# Nanobody variants against a RelE/ParE family toxin

The target is a type II toxin-antitoxin system RelE/ParE family toxin from Oxalobacteraceae.

Target sequence: MARQIIWSDSATEDIEAIADRIAQDSQSNASRVVKKILAVADDLDRFPHLGAVVPEANDANLRQRIVFHYRLIYRIELDTINILAVIHARRRLRNR

Starting nanobody, numbered sequentially along the chain: QVQLQESGGGLVQPGGSLRLSCAASGFSLGVYDMSWVRQAPGEGREWVSGISLDEGRTDYADSVKGRFTIARDNVKNTLYLLMDSLKSDDTAVYYCAKMNYVAKTFSVENVSSWGQGTQVTVSS

In silico complex, binder last:
């Protein structure tokens, strides 16, 4: 069965902060980045294990995809894919 | 801080016109889906119109199609609703709404931020 893609509140806030930050310099680039992140997220249910295991976590179901300079971090569950964070590629996933 | 401030409401006769404005601050309006939502006295909130972040695609509730036009000016960071051929059924408080990025549809459930609203009254 296809898994439902669910965004946490924290991840939703992350993508808004990214969009708002980039838009200070370029609205067109902000739109391009946001659309790509959303497109990658919407396609996660097709091949959920394609994302690499998050290296700082001991959990084979905690995965990431790199989109531009960002880590799209998600957890694979039985019926859902839960998007947990969108953070800069140089940041660690902590205290979320 | 995200703020949305509506203006341009007022009292108008049936068949009249109004232009509503929504000044946005704390974010760039052009990189979000945006909507107008209205609430008549004693009613729930009803989605009226939306404009997408992408290419500016617009959509309208059936009750307002052909009479209302949504537009935005990304330089002024302002959303507009041009209302023509107004009817008494259009009497409501009109809200500017910033839509959630992860939502799939324009709907009231998917609003992330609301303005305070502006009253439109259509009365003879």
């Amino acid at each position: 069965m296809a898994r439902q893609i669910i965004w946490s509140d924290s991840a939703t806030e992350d993508i808004e902060a990214i969009a708002d930050r980039i838009a200070q310099d370029s609205q067109s680039n902000a739109s391009r980045v946001v659309k790509k992140i959303l497109a990658v997220a919407d396609d996660l249910d097709r091949f959920p294990h394609l994302g690499a295991v998050v290296p700082e976590a001991n959990d084979a179901n905690l995965r990431q995809r790199i989109v531009f300079h960002y880590r799209l971090i998600y957890r694979i569950e039985l019926d859902t894919i839960n998007i947990l964070a969108v953070i800069h590629a140089r940041r660690r996933l902590r205290n979320r | 801080q995200v703020q949305l401030q509506e203006s341009g409401g007022g009292l108008v006769q049936p068949g009249g016109s109004l232009r509503l404005s929504c000044a946005a601050s704390g974010f760039s309006l052009g990189v979000y889906d945006m909507s107008w939502v209205r609430q008549a006295p004693g009613e729930g909130r009803e989605w009226v119109s939306g404009i997408s972040l992408d290419e500016g695609r617009t959509d309208y509730a059936d009750s307002v199609k052909g009479r209302f036009t949504i537009a935005r000016d990304n330089v002024k960071n302002t959303l507009y609703l041009l209302m023509d051929s107004l009817k008494s059924d259009d009497t409501a408080v009109y809200y500017c709404a910033k839509m959630n990025y992860v939502a799939k549809t324009f709907s009231v459930e998917n609003v992330s931020s609301w303005g305070q609203g502006t009253q439109v009254t259509v009365s003879s």

All structures and effects on binding here are computed by a structure prediction model, not measured.

## Trial 1: Leu53→Phe

Leu53, in the binder's CDR2, rests against the target's Lys35. Is Leu53→Phe likely to make the binder stickier toward the target?

Yes, it is predicted to be stickier, and this variant becomes the parent, the design on which further replacements are made. Phe53 keeps the contact with target Lys35 and adds Ser31, Val34 and Leu38. The larger ring probably buries more of this helix's nonpolar surface.

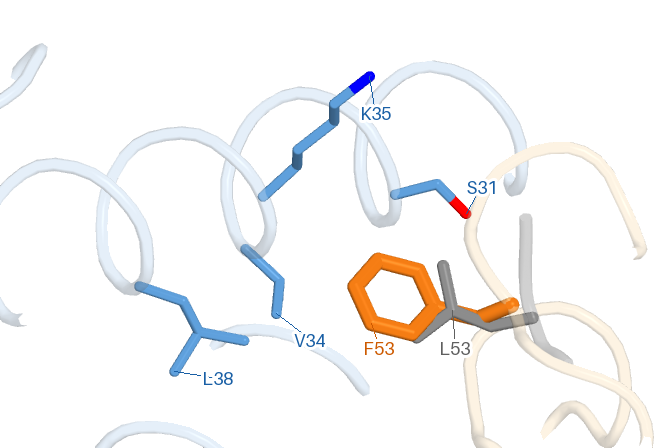
Leu53→Phe beside target Ser31, Val34, Lys35 and Leu38, with the old side chain gray, the new one orange and target residues blue. Throughout, dashed lines are the polar contacts of just the one model drawn; the text follows the consensus of the predictions, so the two can differ.

## Trial 2: Val31→Tyr

Val31, in the binder's CDR1, sits against target Ala23 and Gln27. Would the Val31→Tyr variant outcompete the parent for the target?

No, it is predicted to lose by a wide margin, so the parent stays. The variant cannot be placed reliably on the target, leaving its contacts unknown. Tyrosine may be too bulky for the space valine occupies.

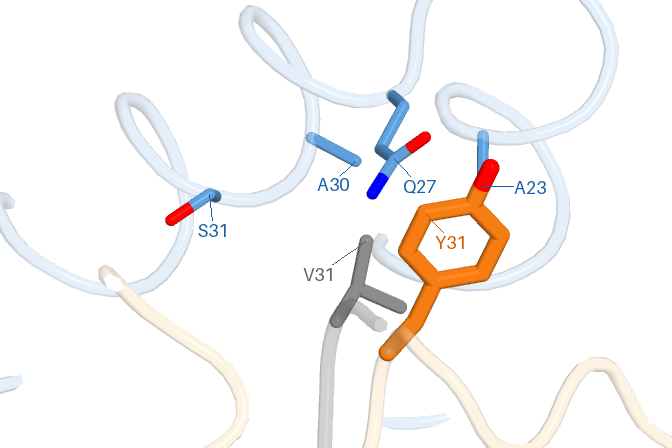
Val31→Tyr with target Ala23, Gln27, Ala30 and Ser31.

## Trial 3: Tyr32→Arg, Glu55→Asp and Lys104→Asn

The binder's Tyr32 (CDR1) lies against target Glu16 and Asp20, hydrogen bonding to Asp20 and the Glu16 backbone. Glu55 (CDR2) grazes target Lys35, and Lys104 (CDR3) forms a salt bridge with target Asp42. Would these three replacements disrupt binding?

Yes, modelled binding weakens, and none is kept. Arg32 retains its contacts with target Glu16 and pairs with Asp20, but Asp55 and Asn104 make no lasting contact. Losing the bridge to Asp42 is a plausible cost, though the effects cannot be separated.

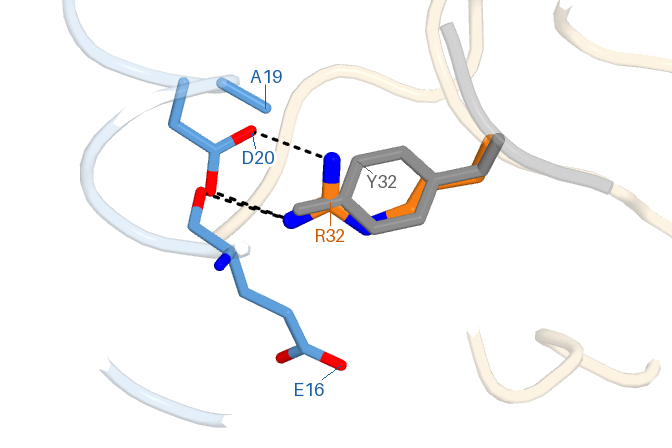
Tyr32→Arg with target Glu16, Ala19 and Asp20.

## Trial 4: Ser28→Tyr, Tyr32→Phe and Phe53→Leu

The binder's Ser28 (CDR1) touches target Gln27, Tyr32 hydrogen bonds to target Asp20 and the Glu16 backbone, and Phe53 spans the target helix from Ser31 to Leu38. Are these replacements likely to make the binder stickier?

No, it is expected to be far less sticky, and the parent stands. No dependable bound structure emerges. Phe32 lacks the hydroxyl for hydrogen bonding, Leu53 undoes an earlier gain and Tyr28 adds bulk, so any of them could contribute.

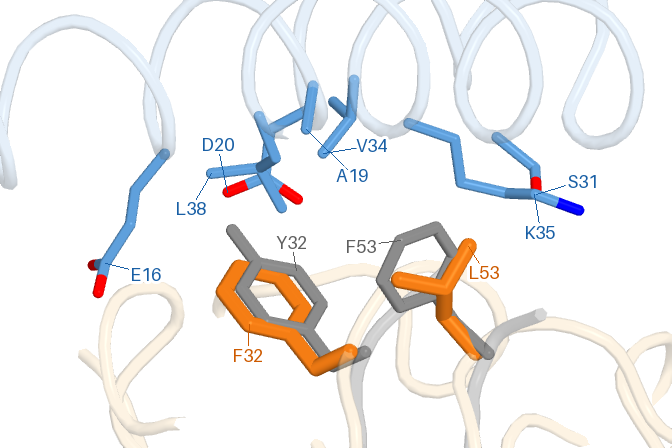
Tyr32→Phe and Phe53→Leu with target Glu16, Asp20, Ser31, Val34, Lys35 and Leu38.

## Trial 5: Lys98→Arg

Lys98, in the binder's CDR3, forms a salt bridge with target Glu16. Would the Lys98→Arg variant outcompete the parent?

Plausibly not; they look evenly matched in the prediction, and the parent is retained. Arg98 makes the same bridge, while binder Tyr32 loses its hydrogen bond to the Glu16 backbone. Either positive side chain seems able to serve here.

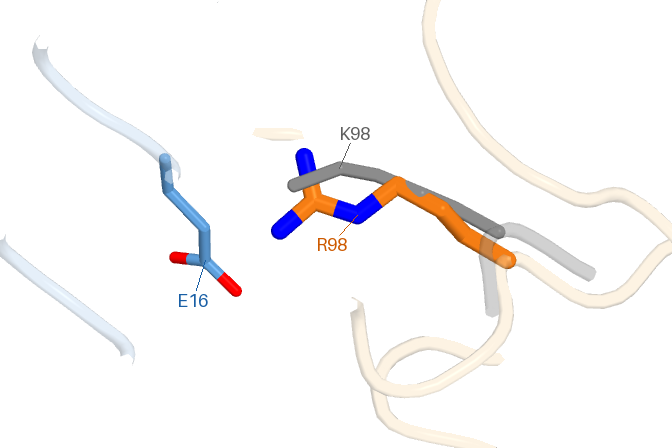
Lys98→Arg with target Glu16.

## Trial 6: Asn100→Ser, Tyr101→Phe and Val102→Thr

In the binder's CDR3, Asn100 brushes target Thr12, Tyr101 covers target Ile15, Glu16, Ala19 and Val34, and Val102 meets target Trp7. Would these replacements disrupt binding?

Yes, predicted binding suffers, and all three are dropped. Ser100 and Phe101 touch what their predecessors did, and Thr102 adds target Thr12 to Trp7, so the contacts do not explain the loss. One possibility is that threonine's hydroxyl is costly to bury beside tryptophan.

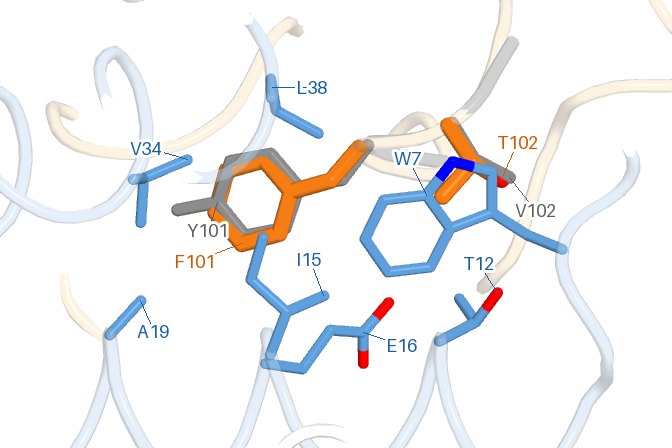
Tyr101→Phe and Val102→Thr with target Trp7, Thr12, Ile15, Glu16, Ala19 and Val34.

## Trial 7: Ser52→Lys, Met99→Glu and Tyr101→Ile

The binder's Ser52 (CDR2) and Met99 (CDR3) have no consistent partner on the target, while Tyr101 lies across target Ile15, Glu16, Ala19 and Val34. Are these replacements likely to make the binder stickier?

Yes, it is computed to be stickier, and all three enter the parent. Lys52 and Glu99 also lack steady partners. Ile101 holds target Ile15, Glu16 and Val34 but gives up Ala19, and binder Tyr32 loses its bond to the Glu16 backbone. These contacts do not account for the gain. Isoleucine may fit the largely nonpolar patch better, or the new charges may help shape the loops.

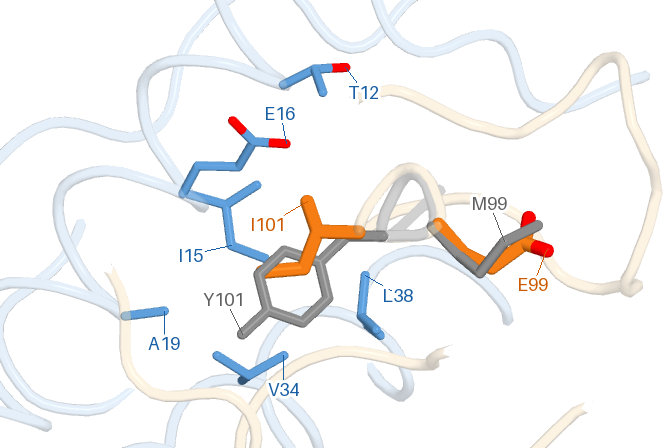
Tyr101→Ile and Met99→Glu with target Thr12, Ile15, Glu16, Ala19, Val34 and Leu38.

## Trial 8: Ser28→Ala and Lys98→Arg

The binder's Ser28 leans on target Gln27, and Lys98 pairs with target Glu16. Would a variant with Ser28→Ala and Lys98→Arg outcompete the parent?

Yes, the prediction is that it would, and it becomes the new parent. Both positions keep their partners, so the contacts offer no clear reason. Lys98→Arg alone makes little difference in trial 5, which hints at a benefit from the less polar alanine, but the parent has changed since then and neither replacement can take sole credit.

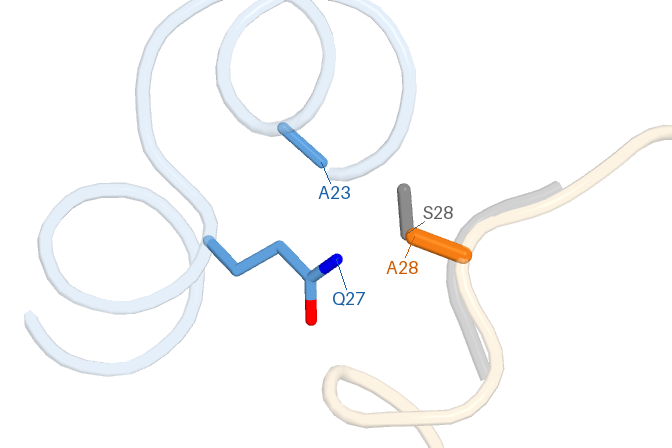
Ser28→Ala with target Ala23 and Gln27.

## Trial 9: Ile101→Asn

The binder's Ile101 nestles against target Ile15, Glu16 and Val34. Would Ile101→Asn disrupt binding?

Yes, binding is predicted to weaken, so Ile101 stays. Asn101 only skims target Glu16, Val34 and Leu38, although binder Phe53 gains contact with Leu38. A polar amide is probably a poor substitute for hydrocarbon against the target's Ile15 and Val34.

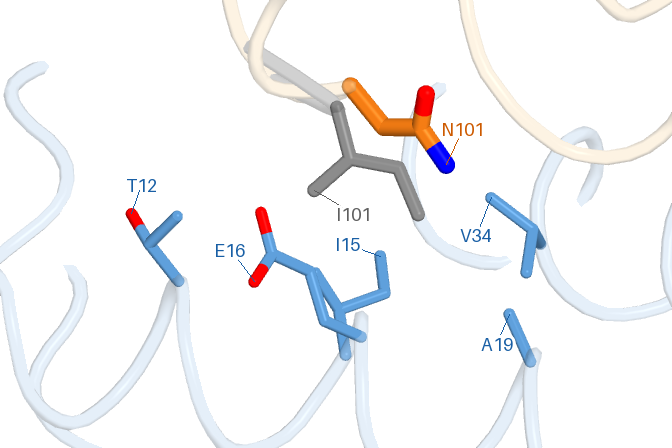
Ile101→Asn with target Thr12, Ile15, Glu16, Ala19 and Val34.

## Trial 10: Ala28→Ser, Phe53→Leu and Arg98→Lys

The binder's Ala28 touches target Gln27, Phe53 covers target Ser31, Val34 and Lys35, and Arg98 bridges to target Glu16. Is restoring the starting residues at these positions likely to make the binder stickier?

No, it is modelled as less sticky, and the parent is unchanged. Lys98 keeps the bridge, but Ser28 only brushes target Asp20, Ala23 and Gln27, and Leu53 misses target Val34. Trial 1 suggests that losing the ring explains at least part of the decline.

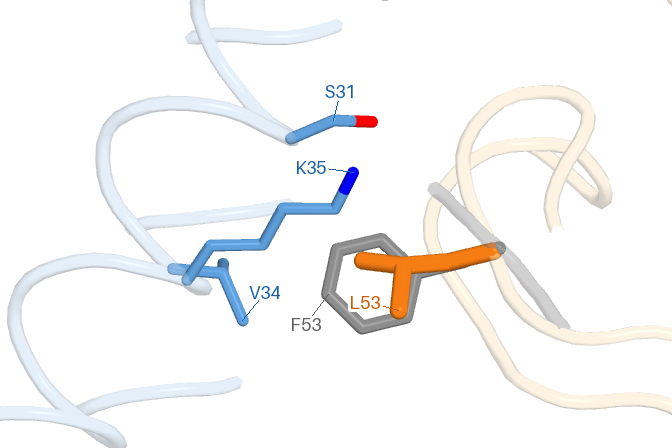
Phe53→Leu with target Ser31, Val34 and Lys35.

## Trial 11: Phe53→Trp and Lys104→Arg

The binder's Phe53 lies on target Ser31, Val34 and Lys35, and Lys104 pairs with target Asp42. Would a variant with Phe53→Trp and Lys104→Arg outcompete the parent?

No, it is expected to lose heavily and is set aside. Arg104 keeps the salt bridge and adds a hydrogen bond to the target's Leu38 backbone, but Trp53 misses target Val34. Binder Val31, Asp54 and Ile101 also lose their close fit against target Ala23, Lys35 and Ile15, respectively. One or both larger side chains may shift the whole binder.

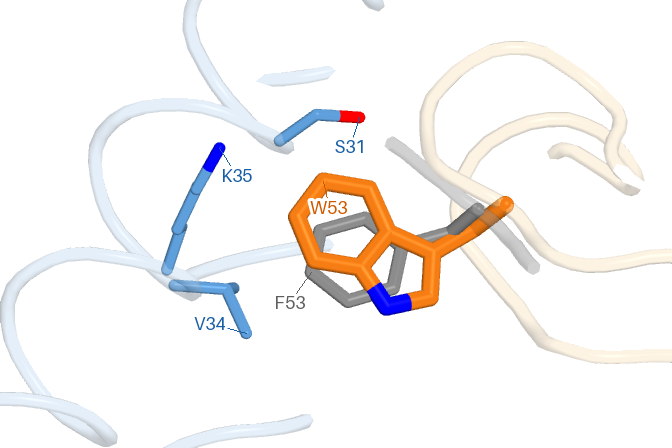
Phe53→Trp with target Ser31, Val34 and Lys35.

## Trial 12: Phe27→Arg and Val31→Asn

In the binder's CDR1, Phe27 grazes target Asp20, and Val31 now sits among target Ala23, Gln27 and Ala30. Would Phe27→Arg and Val31→Asn disrupt binding?

Yes, computed binding is severely disrupted, and neither is kept. Arg27 forms salt bridges with target Glu16 and Asp20. Asn31 touches target Ala19 and hydrogen bonds to its backbone and to target Gln27. However, binder Ala28 and Tyr32 no longer rest against target Gln27 and Asp20, respectively. The new polar bonds apparently fail to repay the lost packing.

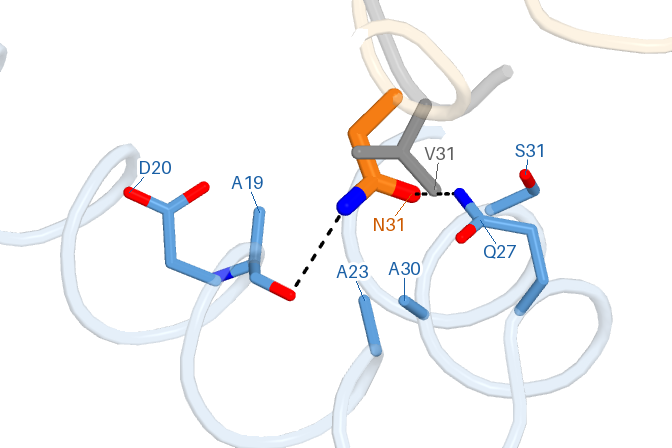
Val31→Asn with target Ala19, Asp20, Ala23, Gln27, Ala30 and Ser31.

## Trial 13: Gly30→His, Val31→Asn and Ile101→Tyr

The binder's Gly30 (CDR1) lightly touches target Gln27 and Ser31, Val31 meets target Ala23, Gln27 and Ala30, and Ile101 meets target Ile15, Glu16 and Val34. Are these replacements likely to make the binder stickier?

No, it is predicted to be much less sticky, and the parent remains. His30 and Asn31 both lie against target Gln27, with Asn31 hydrogen bonding to its backbone and to target Ser31. Tyr101 adds target Ala19, while binder Val102 loses target Leu38. Both Asn31 variants give up valine's contacts with target Ala23 and Ala30, a possible shared cause, though neither isolates it.

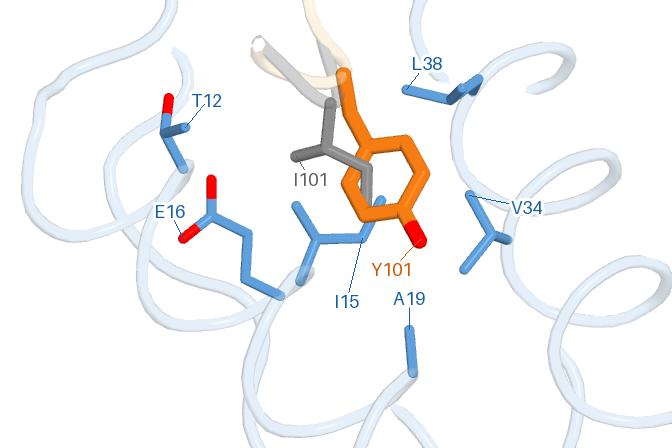
Ile101→Tyr with target Thr12, Ile15, Glu16, Ala19, Val34 and Leu38.

## Trial 14: Arg98→Thr and Ile101→Leu

The binder's Arg98 pairs with target Glu16, and Ile101 contacts target Ile15, Glu16 and Val34. Would a variant with Arg98→Thr and Ile101→Leu outcompete the parent?

No, it falls far behind in the prediction and is dropped. Thr98 has no stable contact. Leu101 keeps target Glu16 and Val34 and makes a backbone hydrogen bond to Glu16, but misses Ile15. Binder Asp54 and Val102 lose their fit against target Lys35 and Leu38, respectively. The missing charge and leucine's different branching may both matter.

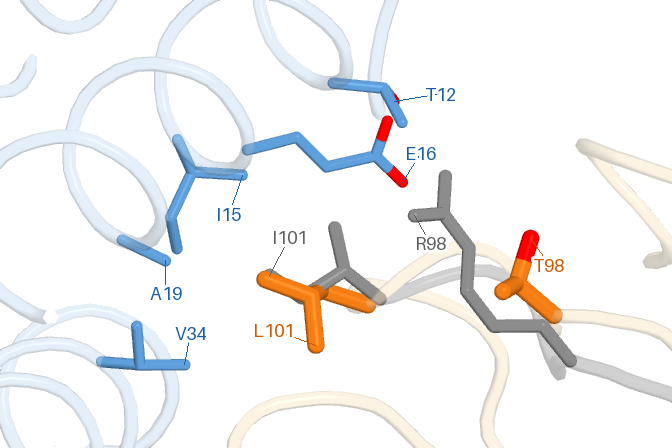
Ile101→Leu and Arg98→Thr with target Thr12, Ile15, Glu16, Ala19 and Val34.

## Trial 15: Ile101→Val

The binder's Ile101 reaches target Ile15, Glu16 and Val34. Would Ile101→Val, which removes one carbon, disrupt binding?

Yes, modelled binding is weaker, and the parent keeps isoleucine. Val101 touches only target Glu16, and binder Val102 loses target Leu38. Valine is nonpolar and branched like isoleucine, but seems too short to reach the target's Ile15 and Val34.

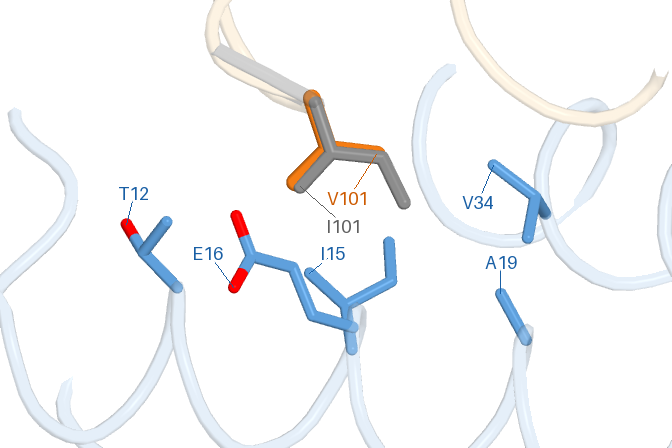
Ile101→Val with target Thr12, Ile15, Glu16, Ala19 and Val34.

## Trial 16: Phe27→Glu

The binder's Phe27 makes only glancing contact with target Asp20. Is Phe27→Glu likely to make the binder stickier?

No, it is expected to be less sticky, so Phe27 stays. Glu27 presses against target Asp20, bringing like charges together. Binder Val31 trades target Ala23 and Gln27 for Ala19, and binder Gly30 gains a backbone hydrogen bond to target Ser31. Repulsion may be nudging CDR1 out of place.

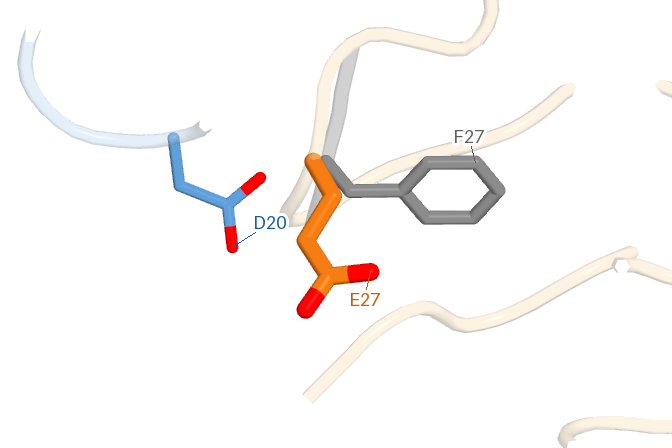
Phe27→Glu with target Asp20.

## The resulting design

The best design overall comes from trial 8 and carries Ser28→Ala, Ser52→Lys, Leu53→Phe, Lys98→Arg, Met99→Glu and Tyr101→Ile. It is predicted to bind far better than the starting nanobody, and its interface is modelled with confidence.

Final sequence: QVQLQESGGGLVQPGGSLRLSCAASGFALGVYDMSWVRQAPGEGREWVSGIKFDEGRTDYADSVKGRFTIARDNVKNTLYLLMDSLKSDDTAVYYCARENIVAKTFSVENVSSWGQGTQVTVSS

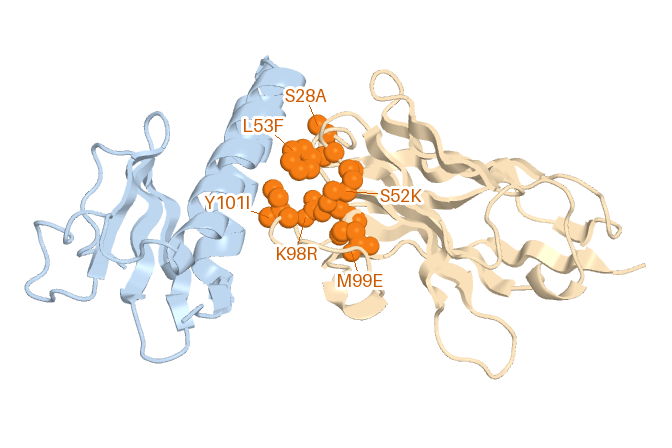
The whole final complex, with the target pale blue, the binder pale orange and side chains that differ from the start as orange spheres.

## What this target wants from a binder

The predictions favor closely fitted nonpolar side chains against the target's helices. The clearest cases are binder Phe53 over target Ser31, Val34 and Lys35, Ile101 against target Ile15 and Val34, and a compact Val31 among target Ala23, Gln27 and Ala30. Binder Ala28 beside target Gln27 and Val102 beside target Trp7 have support only from combined replacements.

Around these, the favored design matches polar groups: binder Tyr32 hydrogen bonds to target Asp20, Asp54 pairs with target Lys35, Arg98 (or lysine) with target Glu16, and Lys104 with target Asp42.

The predictions argue against a bulky ring at binder position 31, a negative charge at 27, leucine at 53, and a shorter or polar side chain at 101. Less directly, they caution against Asn31, Trp53 together with Arg104, and removing the positive charge at 98 or 104. Variants that gain hydrogen bonds or salt bridges while giving up nonpolar fit are consistently predicted to bind less well.